# Fitting an antibody to a nuclear transport factor 2 family protein

A methionine on a helix near the start of the chain is the landmark of this site, flanked by glutamates, phenylalanines and an arginine. The target is a nuclear transport factor 2 family protein from Pseudomonadota, and the binder is an antibody Fv. All structures and outcomes here come from computation, not experiment.

Target sequence: MDEFNMFAERYVAAWNETDAEARRAAIAALWTQDGAQLNKTLEAHGHQAIETRIVNSHNKWVRDAGYLFRSARNADGHHNTVKFSWEMVRPDDGTVVSVGVDFLLLDEEGRILADYQFIEPSRPART

Starting design: VH: QVQLQQSGAELVKPGASVKLSCKASGYTFTGRLGYWVKQRPGQGLEWIGEITPASGSTNFNEKFKSKATLTVDKSSSTAYMQLSSLTSEDSAVYYCTRFFFVLYWGQGTLVTVSA VL: DIQMTQSPASLSVSVGETVTITCRASENIGSLLAWYQQKQGKSPQLLVYAASKPADGVPSRFSGSGSGTQYSLKINSLQSEDFGSYYCQHESRSSLTFGGGTKLEIK

Computed backbone of the complex, before any changes:
């Protein structure tokens, strides 16, 4: 049925994962050996760089700030792509504090070649 | 909707070969790995091998390397498995699957090798 | 290749009982494990993926747990439709392995 949402849940779980060995295994299962994770300010190429990127985000937002990431359960895909939204939430009340979209290019075996991440800007204040 | 439609039951004699088919729909056939799985009556699931439909590349469980041949026809989105030199040990239900970190299963094809 | 040891091989239980099925991997598999249910005459159906995440539409009485080399599927308060066979499955880039299966029978 909804294979793309199961993929998105597995992807997001890597960013919430506290166990280093489990996180490393998840990255190797998700990305090709030379795969990339990209946003406006960062490039990570290969499993080691992707792990560092994920660890830095996890430490800042999950470990230190107490948030969790979750899939918005709107994943879709075609022609070896997957697109989905994610949310960063306050776990005690579910308040959404950040949202983003990842656009993924997959290889012929379903592993991530390139992940283009777009983080939504904060809502502008009205003046 | 993802669907894997397998060919019908086969009754074959020892020493013969059989070719099973698996027609895929509801997804990009060339973008997902295909697997074949064997299940003897009252027994568990055995992985036979995999095929990458885009390239035709295969990888097999060592137990089945000389038994099974996997191919695809990209134009009809159909995977095939040929089983050779059949014996009674080959009597089983054979599943085709499509992998995307979990398995989606066809309905299975019963092969009966009558001694 | 990774070996998956699933136990018990069969279990005779009554409706309403709680059951635990286990899988042990020959090496750390990083929670890359799924559980499938196979009812008689049907193909396997996904219950749990990534060791602990329920598939869509799976009743809450099914739960997966574990990490490293040890994994479990728990079924609380068995229903009559839960009898059948259960399999764990590990994926890797080089192979696909199944546990030996657990046949769950009515007592």

Antibody residues carry the prefix H: or L: for the heavy or light chain and are numbered sequentially along each, not by an antibody scheme. Target residues have no prefix. Each round makes substitutions in the parent, the best design so far.

At the outset, the methionine, M6, meets H:F101, H:V102, L:L46 and L:Y49. Nearby, E3 forms salt bridges with H:R32 and H:R98.

## 1. H:G31T and L:Y49H

How do H:G31T and L:Y49H together change predicted affinity? They probably leave it about the same, and the parent stays.

In CDR-H1, glycine only grazes the target around N80 and E108, while threonine rests against N80. At framework position L:49, histidine keeps the tyrosine's contact with M6 and adds a hydrogen bond to E9. One polar ring may stand in for another, though the pair could hide offsetting effects.

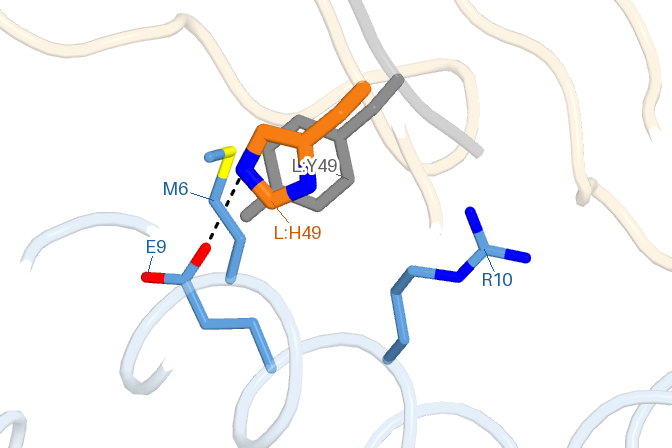
L:Y49H near M6, E9 and R10, with the old side chain gray, the new one orange and target residues blue. Here and below, any dashes link polar atoms that lie close in one sampled model; a bond that most other predictions lack is treated as absent in the text.

## 2. H:F101Y

Is H:F101Y good or bad news for predicted binding? Neither, so it is not kept.

This CDR-H3 phenylalanine lies against M6, F7 and R10. Tyrosine keeps F7 and R10, reaches L30 and hydrogen-bonds to the G110 backbone. It gives up M6, however, and L:R93 loses contact with R111. The gains and losses seem to cancel.

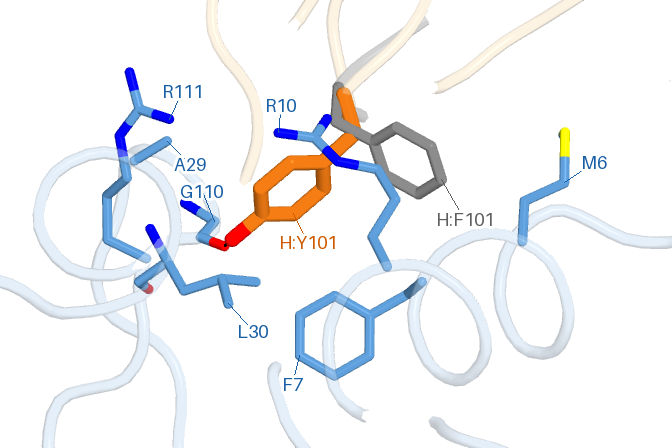
H:F101Y among M6, F7, R10, L30 and G110.

## 3. L:Y49M

How does the L:Y49M variant fare against the parent? It is predicted to fare worse and is dropped.

The tyrosine leans on M6, but the variant has no reliable pose to compare. Methionine is hydrophobic and flexible, and may be a poor replacement for a flat ring with a polar edge.

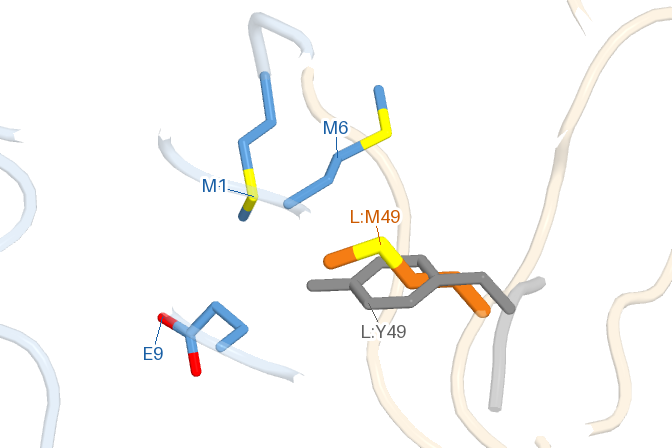
L:Y49M with M1, M6 and E9.

## 4. L:Y49R

Where does L:Y49R land relative to the parent? Far below it in predicted binding, so tyrosine stays.

The model cannot place this variant with confidence. Arginine might in principle pair with E9, but it takes the ring away from M6 and brings positive charge near R10. Either could contribute.

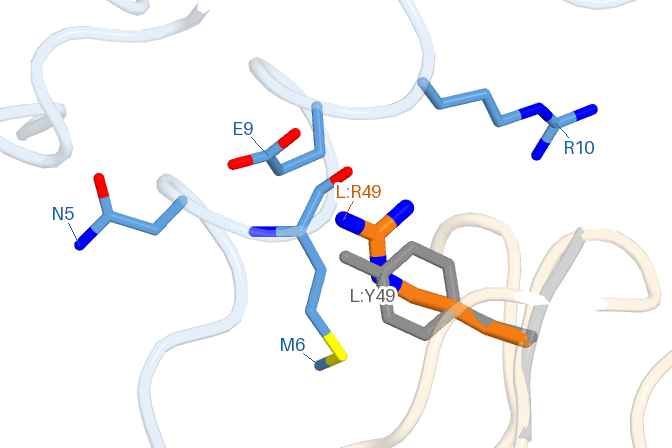
L:Y49R laid onto the earlier design's pose, with N5, M6, E9 and R10.

## 5. H:G31Q and L:S92D

Should we expect H:G31Q with L:S92D to leave binding intact or change it? The prediction is a change for the worse, and both are discarded.

In the parent, H:G31 skims the N80 region and L:S92, in CDR-L3, just brushes R111. Aspartate might seem a natural partner for that arginine, but no dependable pose emerges to show a pairing. Neither substitution can be singled out.

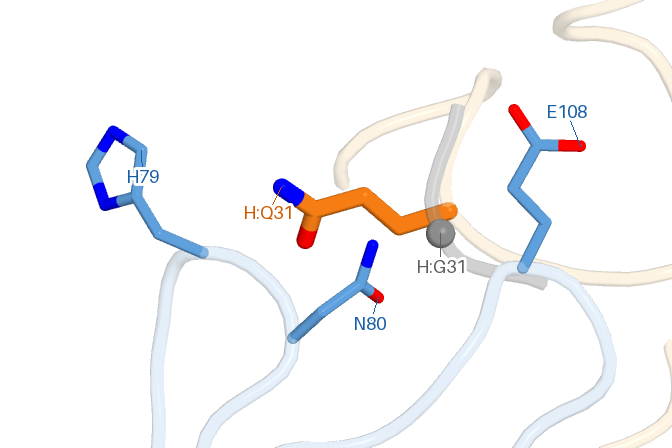
H:G31Q beside the target's H79, N80 and E108.

## 6. H:F100G and L:R93K

Would a variant with H:F100G and L:R93K bind better or less well than the parent? Less well, by prediction, so it is set aside.

H:F100 in CDR-H3 fills a largely hydrophobic patch bounded by E3, F4, F7, L106 and G110, and glycine has no side chain to put there. In CDR-L3, lysine keeps the positive charge that L:R93 holds against R111. The lost ring is a plausible cause, but the pose is uncertain and the effects are not separated.

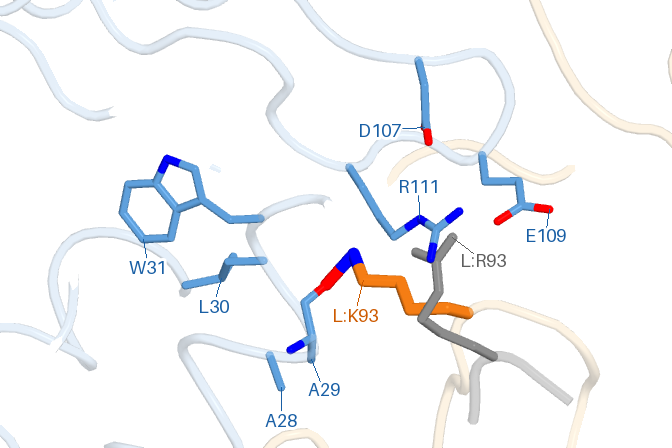
L:R93K near D107, E109 and R111.

## 7. H:F100P and H:V102S

What do H:F100P and H:V102S do to predicted affinity? They leave it roughly unchanged and are not carried forward.

Proline gives up the phenylalanine's patch and only grazes R10, while serine loses the valine's contact with M6. The antibody shifts, losing the H:R32 salt bridge to E3, and H:F29 moves against E3, F4 and F7. This replacement ring may explain the tolerance: the patch seems to want an aromatic group, whichever loop supplies it.

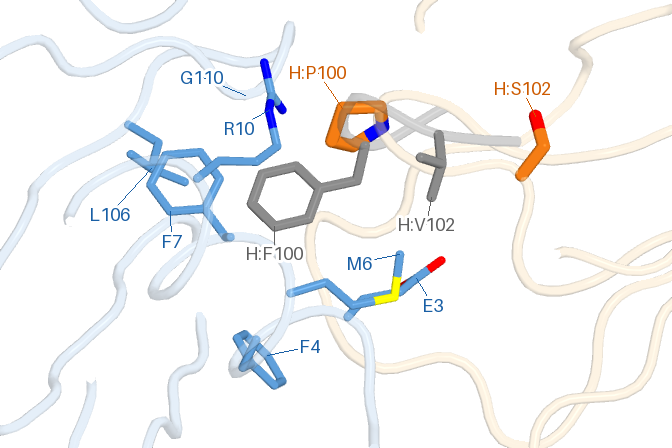
H:F100P and H:V102S with E3, F4, M6, F7, R10 and L106.

## 8. H:L33R and L:K53F

Are H:L33R and L:K53F good or bad news for binding? Good news in the prediction, and this variant becomes the parent.

In CDR-H1, arginine turns the leucine's simple contact with E109 into a salt bridge. In CDR-L2, lysine hardly reaches E9, whereas phenylalanine lies against A13 and R10, whose long aliphatic stem can suit a ring.

The pose shifts too. H:R32 trades its E3 salt bridge for a hydrogen bond to N80, L:L46 reaches M1, and L:Y49 hydrogen-bonds to the M6 backbone. The credit belongs to the pair.

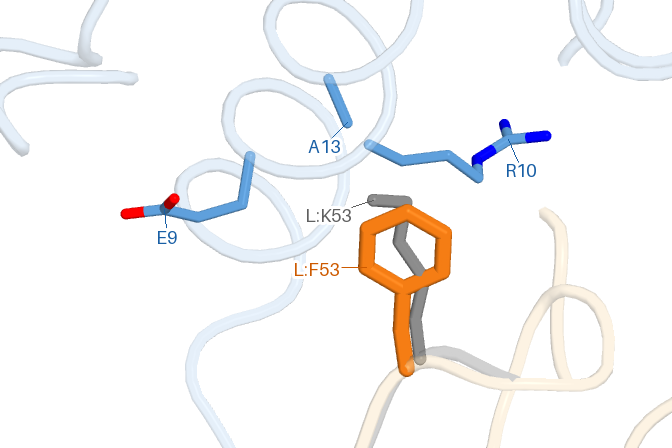
L:K53F with E9, R10 and A13, the old binder laid onto the new pose.

## 9. L:R93N

How does L:R93N compare with the new parent? It is predicted to fare far worse, and arginine stays.

In this pose, L:R93 forms a salt bridge with D107 and rests against E109. Short, neutral asparagine loses the bridge and scarcely reaches E109, and L:L46 also leaves M1. This acidic stretch appears to reward a long, positive side chain.

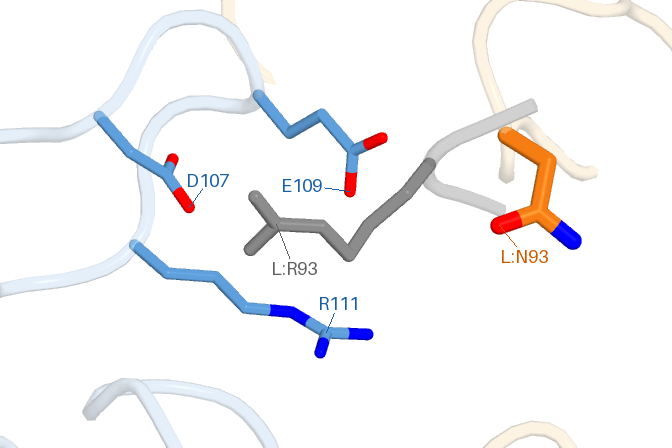
L:R93N facing D107, E109 and R111.

## 10. H:G31R

Where does H:G31R land in predicted binding? Below the parent, so it is dropped.

The glycine's backbone hydrogen-bonds to N80. Arginine instead lies against the target's H79 and N80, and the antibody shifts. L:Y49 moves its hydrogen bond from the M6 backbone to E9, and the H:R33 salt bridge to E109 breaks. A long side chain may disturb the fit here, consistent with threonine being tolerated and glutamine not, though both came in pairs.

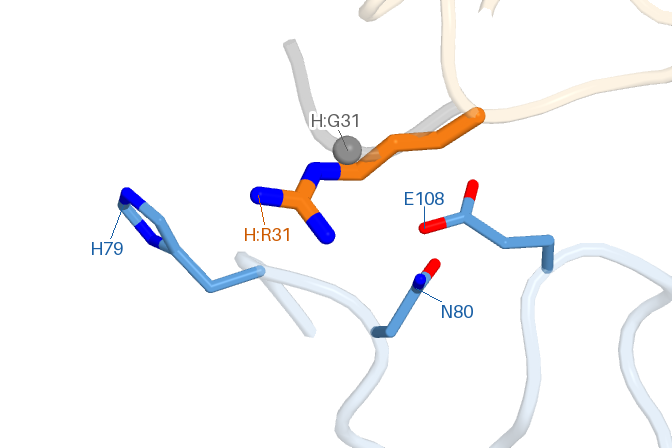
H:G31R beside the target's H79, N80 and E108.

## 11. L:Y49F

Should we expect L:Y49F to preserve binding or alter it? It is predicted to make it much worse and is not kept.

The parent's tyrosine touches M6 and R10 and hydrogen-bonds to the M6 backbone. Phenylalanine lacks only the hydroxyl, yet gives no trustworthy pose. Together with the histidine, methionine and arginine results, this suggests the position needs both a ring and a hydrogen-bonding group.

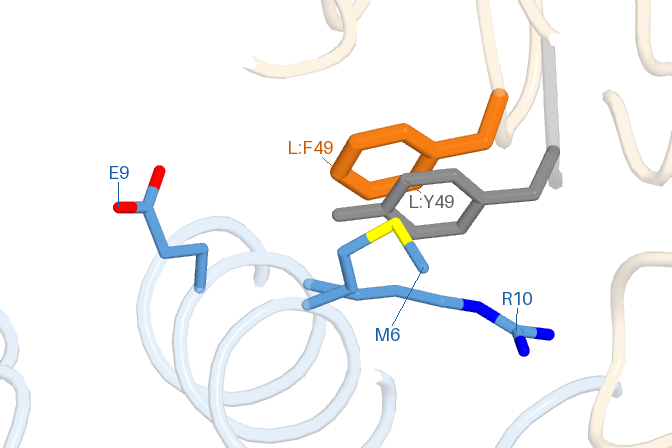
L:Y49F with M6, E9 and R10.

## 12. H:Y104F and L:F53A

Would H:Y104F with L:F53A bind better or less well than the parent? Far less well, the model predicts, and both are discarded.

H:Y104 in CDR-H3 touches M1, and L:F53 covers R10 and A13. Neither replacement holds a steady contact. The pose shifts, CDR-H2 meets E108, and the L:Y49 hydrogen bond to M6 disappears. Uncovering the helix may be costly, but the missing hydroxyl could matter too.

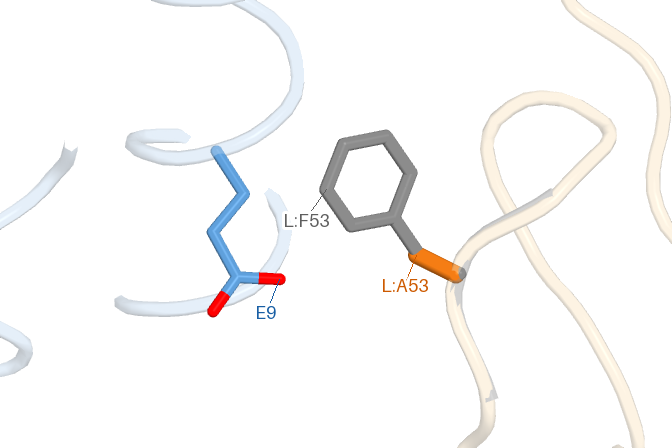
L:F53A near E9, the old binder laid onto the new pose.

## 13. L:S31A

How does L:S31A change predicted affinity? It probably raises it, and the variant becomes the parent.

Neither serine nor alanine at this CDR-L1 position touches the target consistently, so the contacts do not explain the gain. An effect on loop shape is possible but not shown.

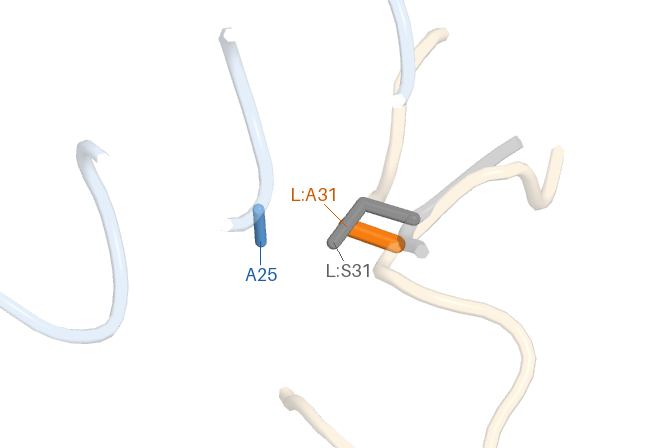
L:S31A with the target's A25.

## 14. H:F101E

Is H:F101E good or bad news for predicted binding? Good news, and it is carried into the parent.

Here the phenylalanine touches E3, M6, F7 and R10. Glutamate keeps M6, F7 and R10 while adding a salt bridge to R10. As the pose shifts, H:V102 meets M6 and H:Y104 hydrogen-bonds to E3, though H:T28 and H:G31 lose their bonds to the target's H79 and N80. Pairing with the arginine's charge, which tyrosine could not offer, plausibly drives the gain.

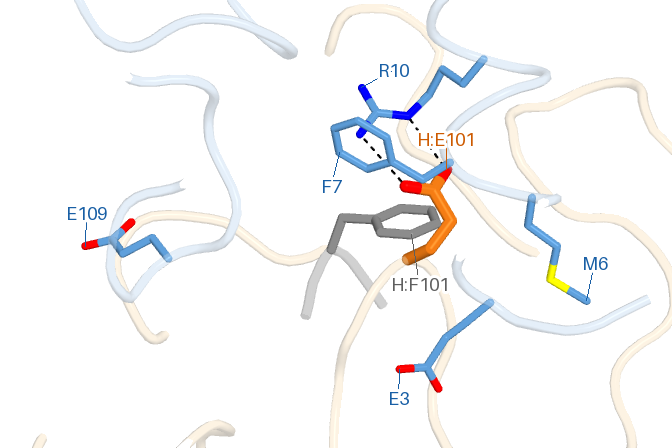
H:F101E among E3, M6, F7, R10 and E109.

## 15. L:S94D

How does L:S94D fare against this parent? Worse in the prediction, so serine stays.

The CDR-L3 serine brushes E109, while aspartate makes no lasting contact. L:R93 loses its backbone hydrogen bond to E109, though it now rests against that residue, and L:N28 leaves A25. Repulsion between the two acidic side chains is a likely reason.

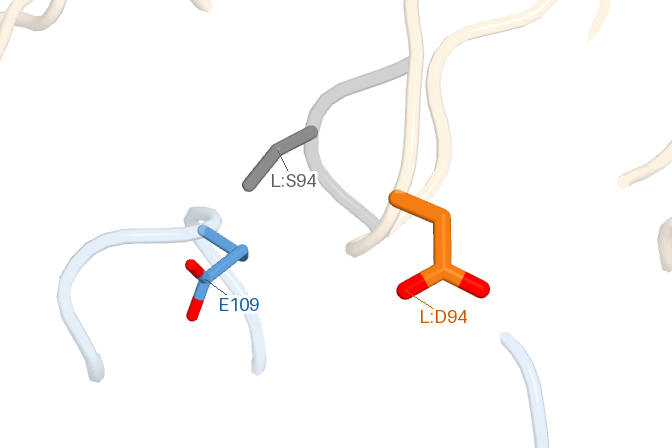
L:S94D near E109.

## 16. H:R33S

Where does H:R33S land relative to the parent? About on par in predicted binding, and the parent is retained.

By now the arginine touches E109 without a salt bridge, and serine loses that contact at little apparent cost. The arginine seems dispensable in this pose, although it may have helped in round 8.

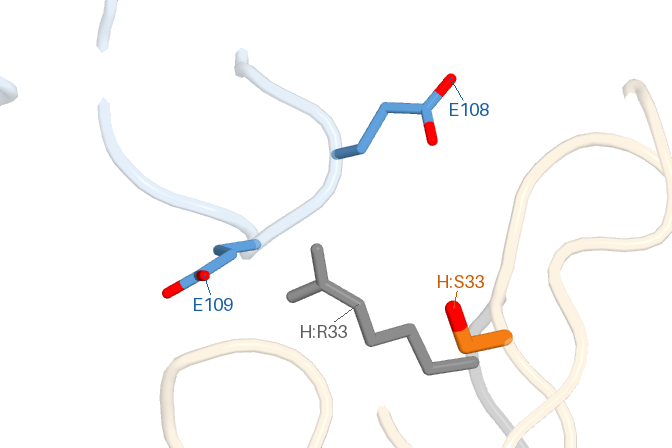
H:R33S near E108 and E109.

## What does this target want from a binder?

The best design carries H:L33R, H:F101E, L:S31A and L:K53F. It is predicted to bind far better than the starting design, and its modelled interface is confident.

Final design: VH: QVQLQQSGAELVKPGASVKLSCKASGYTFTGRRGYWVKQRPGQGLEWIGEITPASGSTNFNEKFKSKATLTVDKSSSTAYMQLSSLTSEDSAVYYCTRFFEVLYWGQGTLVTVSA VL: DIQMTQSPASLSVSVGETVTITCRASENIGALLAWYQQKQGKSPQLLVYAASFPADGVPSRFSGSGSGTQYSLKINSLQSEDFGSYYCQHESRSSLTFGGGTKLEIK

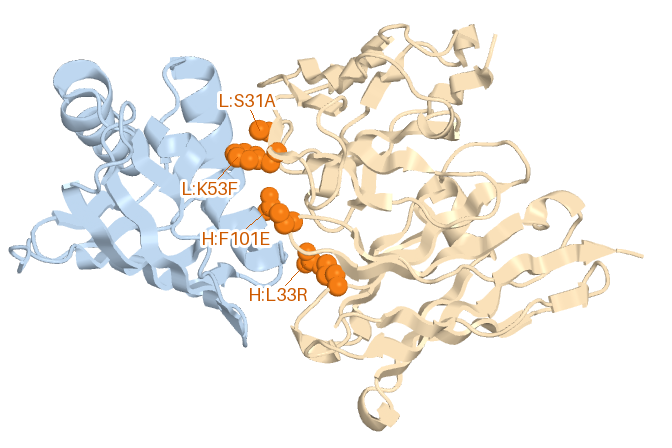
The whole final complex, with the target pale blue, the binder pale orange and side chains that differ from the start as orange spheres.

The predictions favor nonpolar cover along the target's first helix, with matched charges beside it. H:F100 supplies an aromatic ring for F4, F7, V82 and L106, while H:V102, L:L46 and L:Y49 surround M6. Position L:49 appears to need a ring that can hydrogen-bond, although the final pose shows no such bond. L:F53 covers E9 and A13, but was never tested alone.

Among the charges, the models favor glutamate at H:101 for R10 and arginine at L:93 near D107 and E109. E3 is held by salt bridges from H:R32 and H:R98 and a hydrogen bond from H:Y104. Position H:33 tolerates serine, and alanine at L:31 helps for reasons the contacts do not reveal.

The predictions argue against a long side chain at H:31, aspartate at L:94 beside E109, asparagine at L:93, and methionine, arginine or phenylalanine at L:49.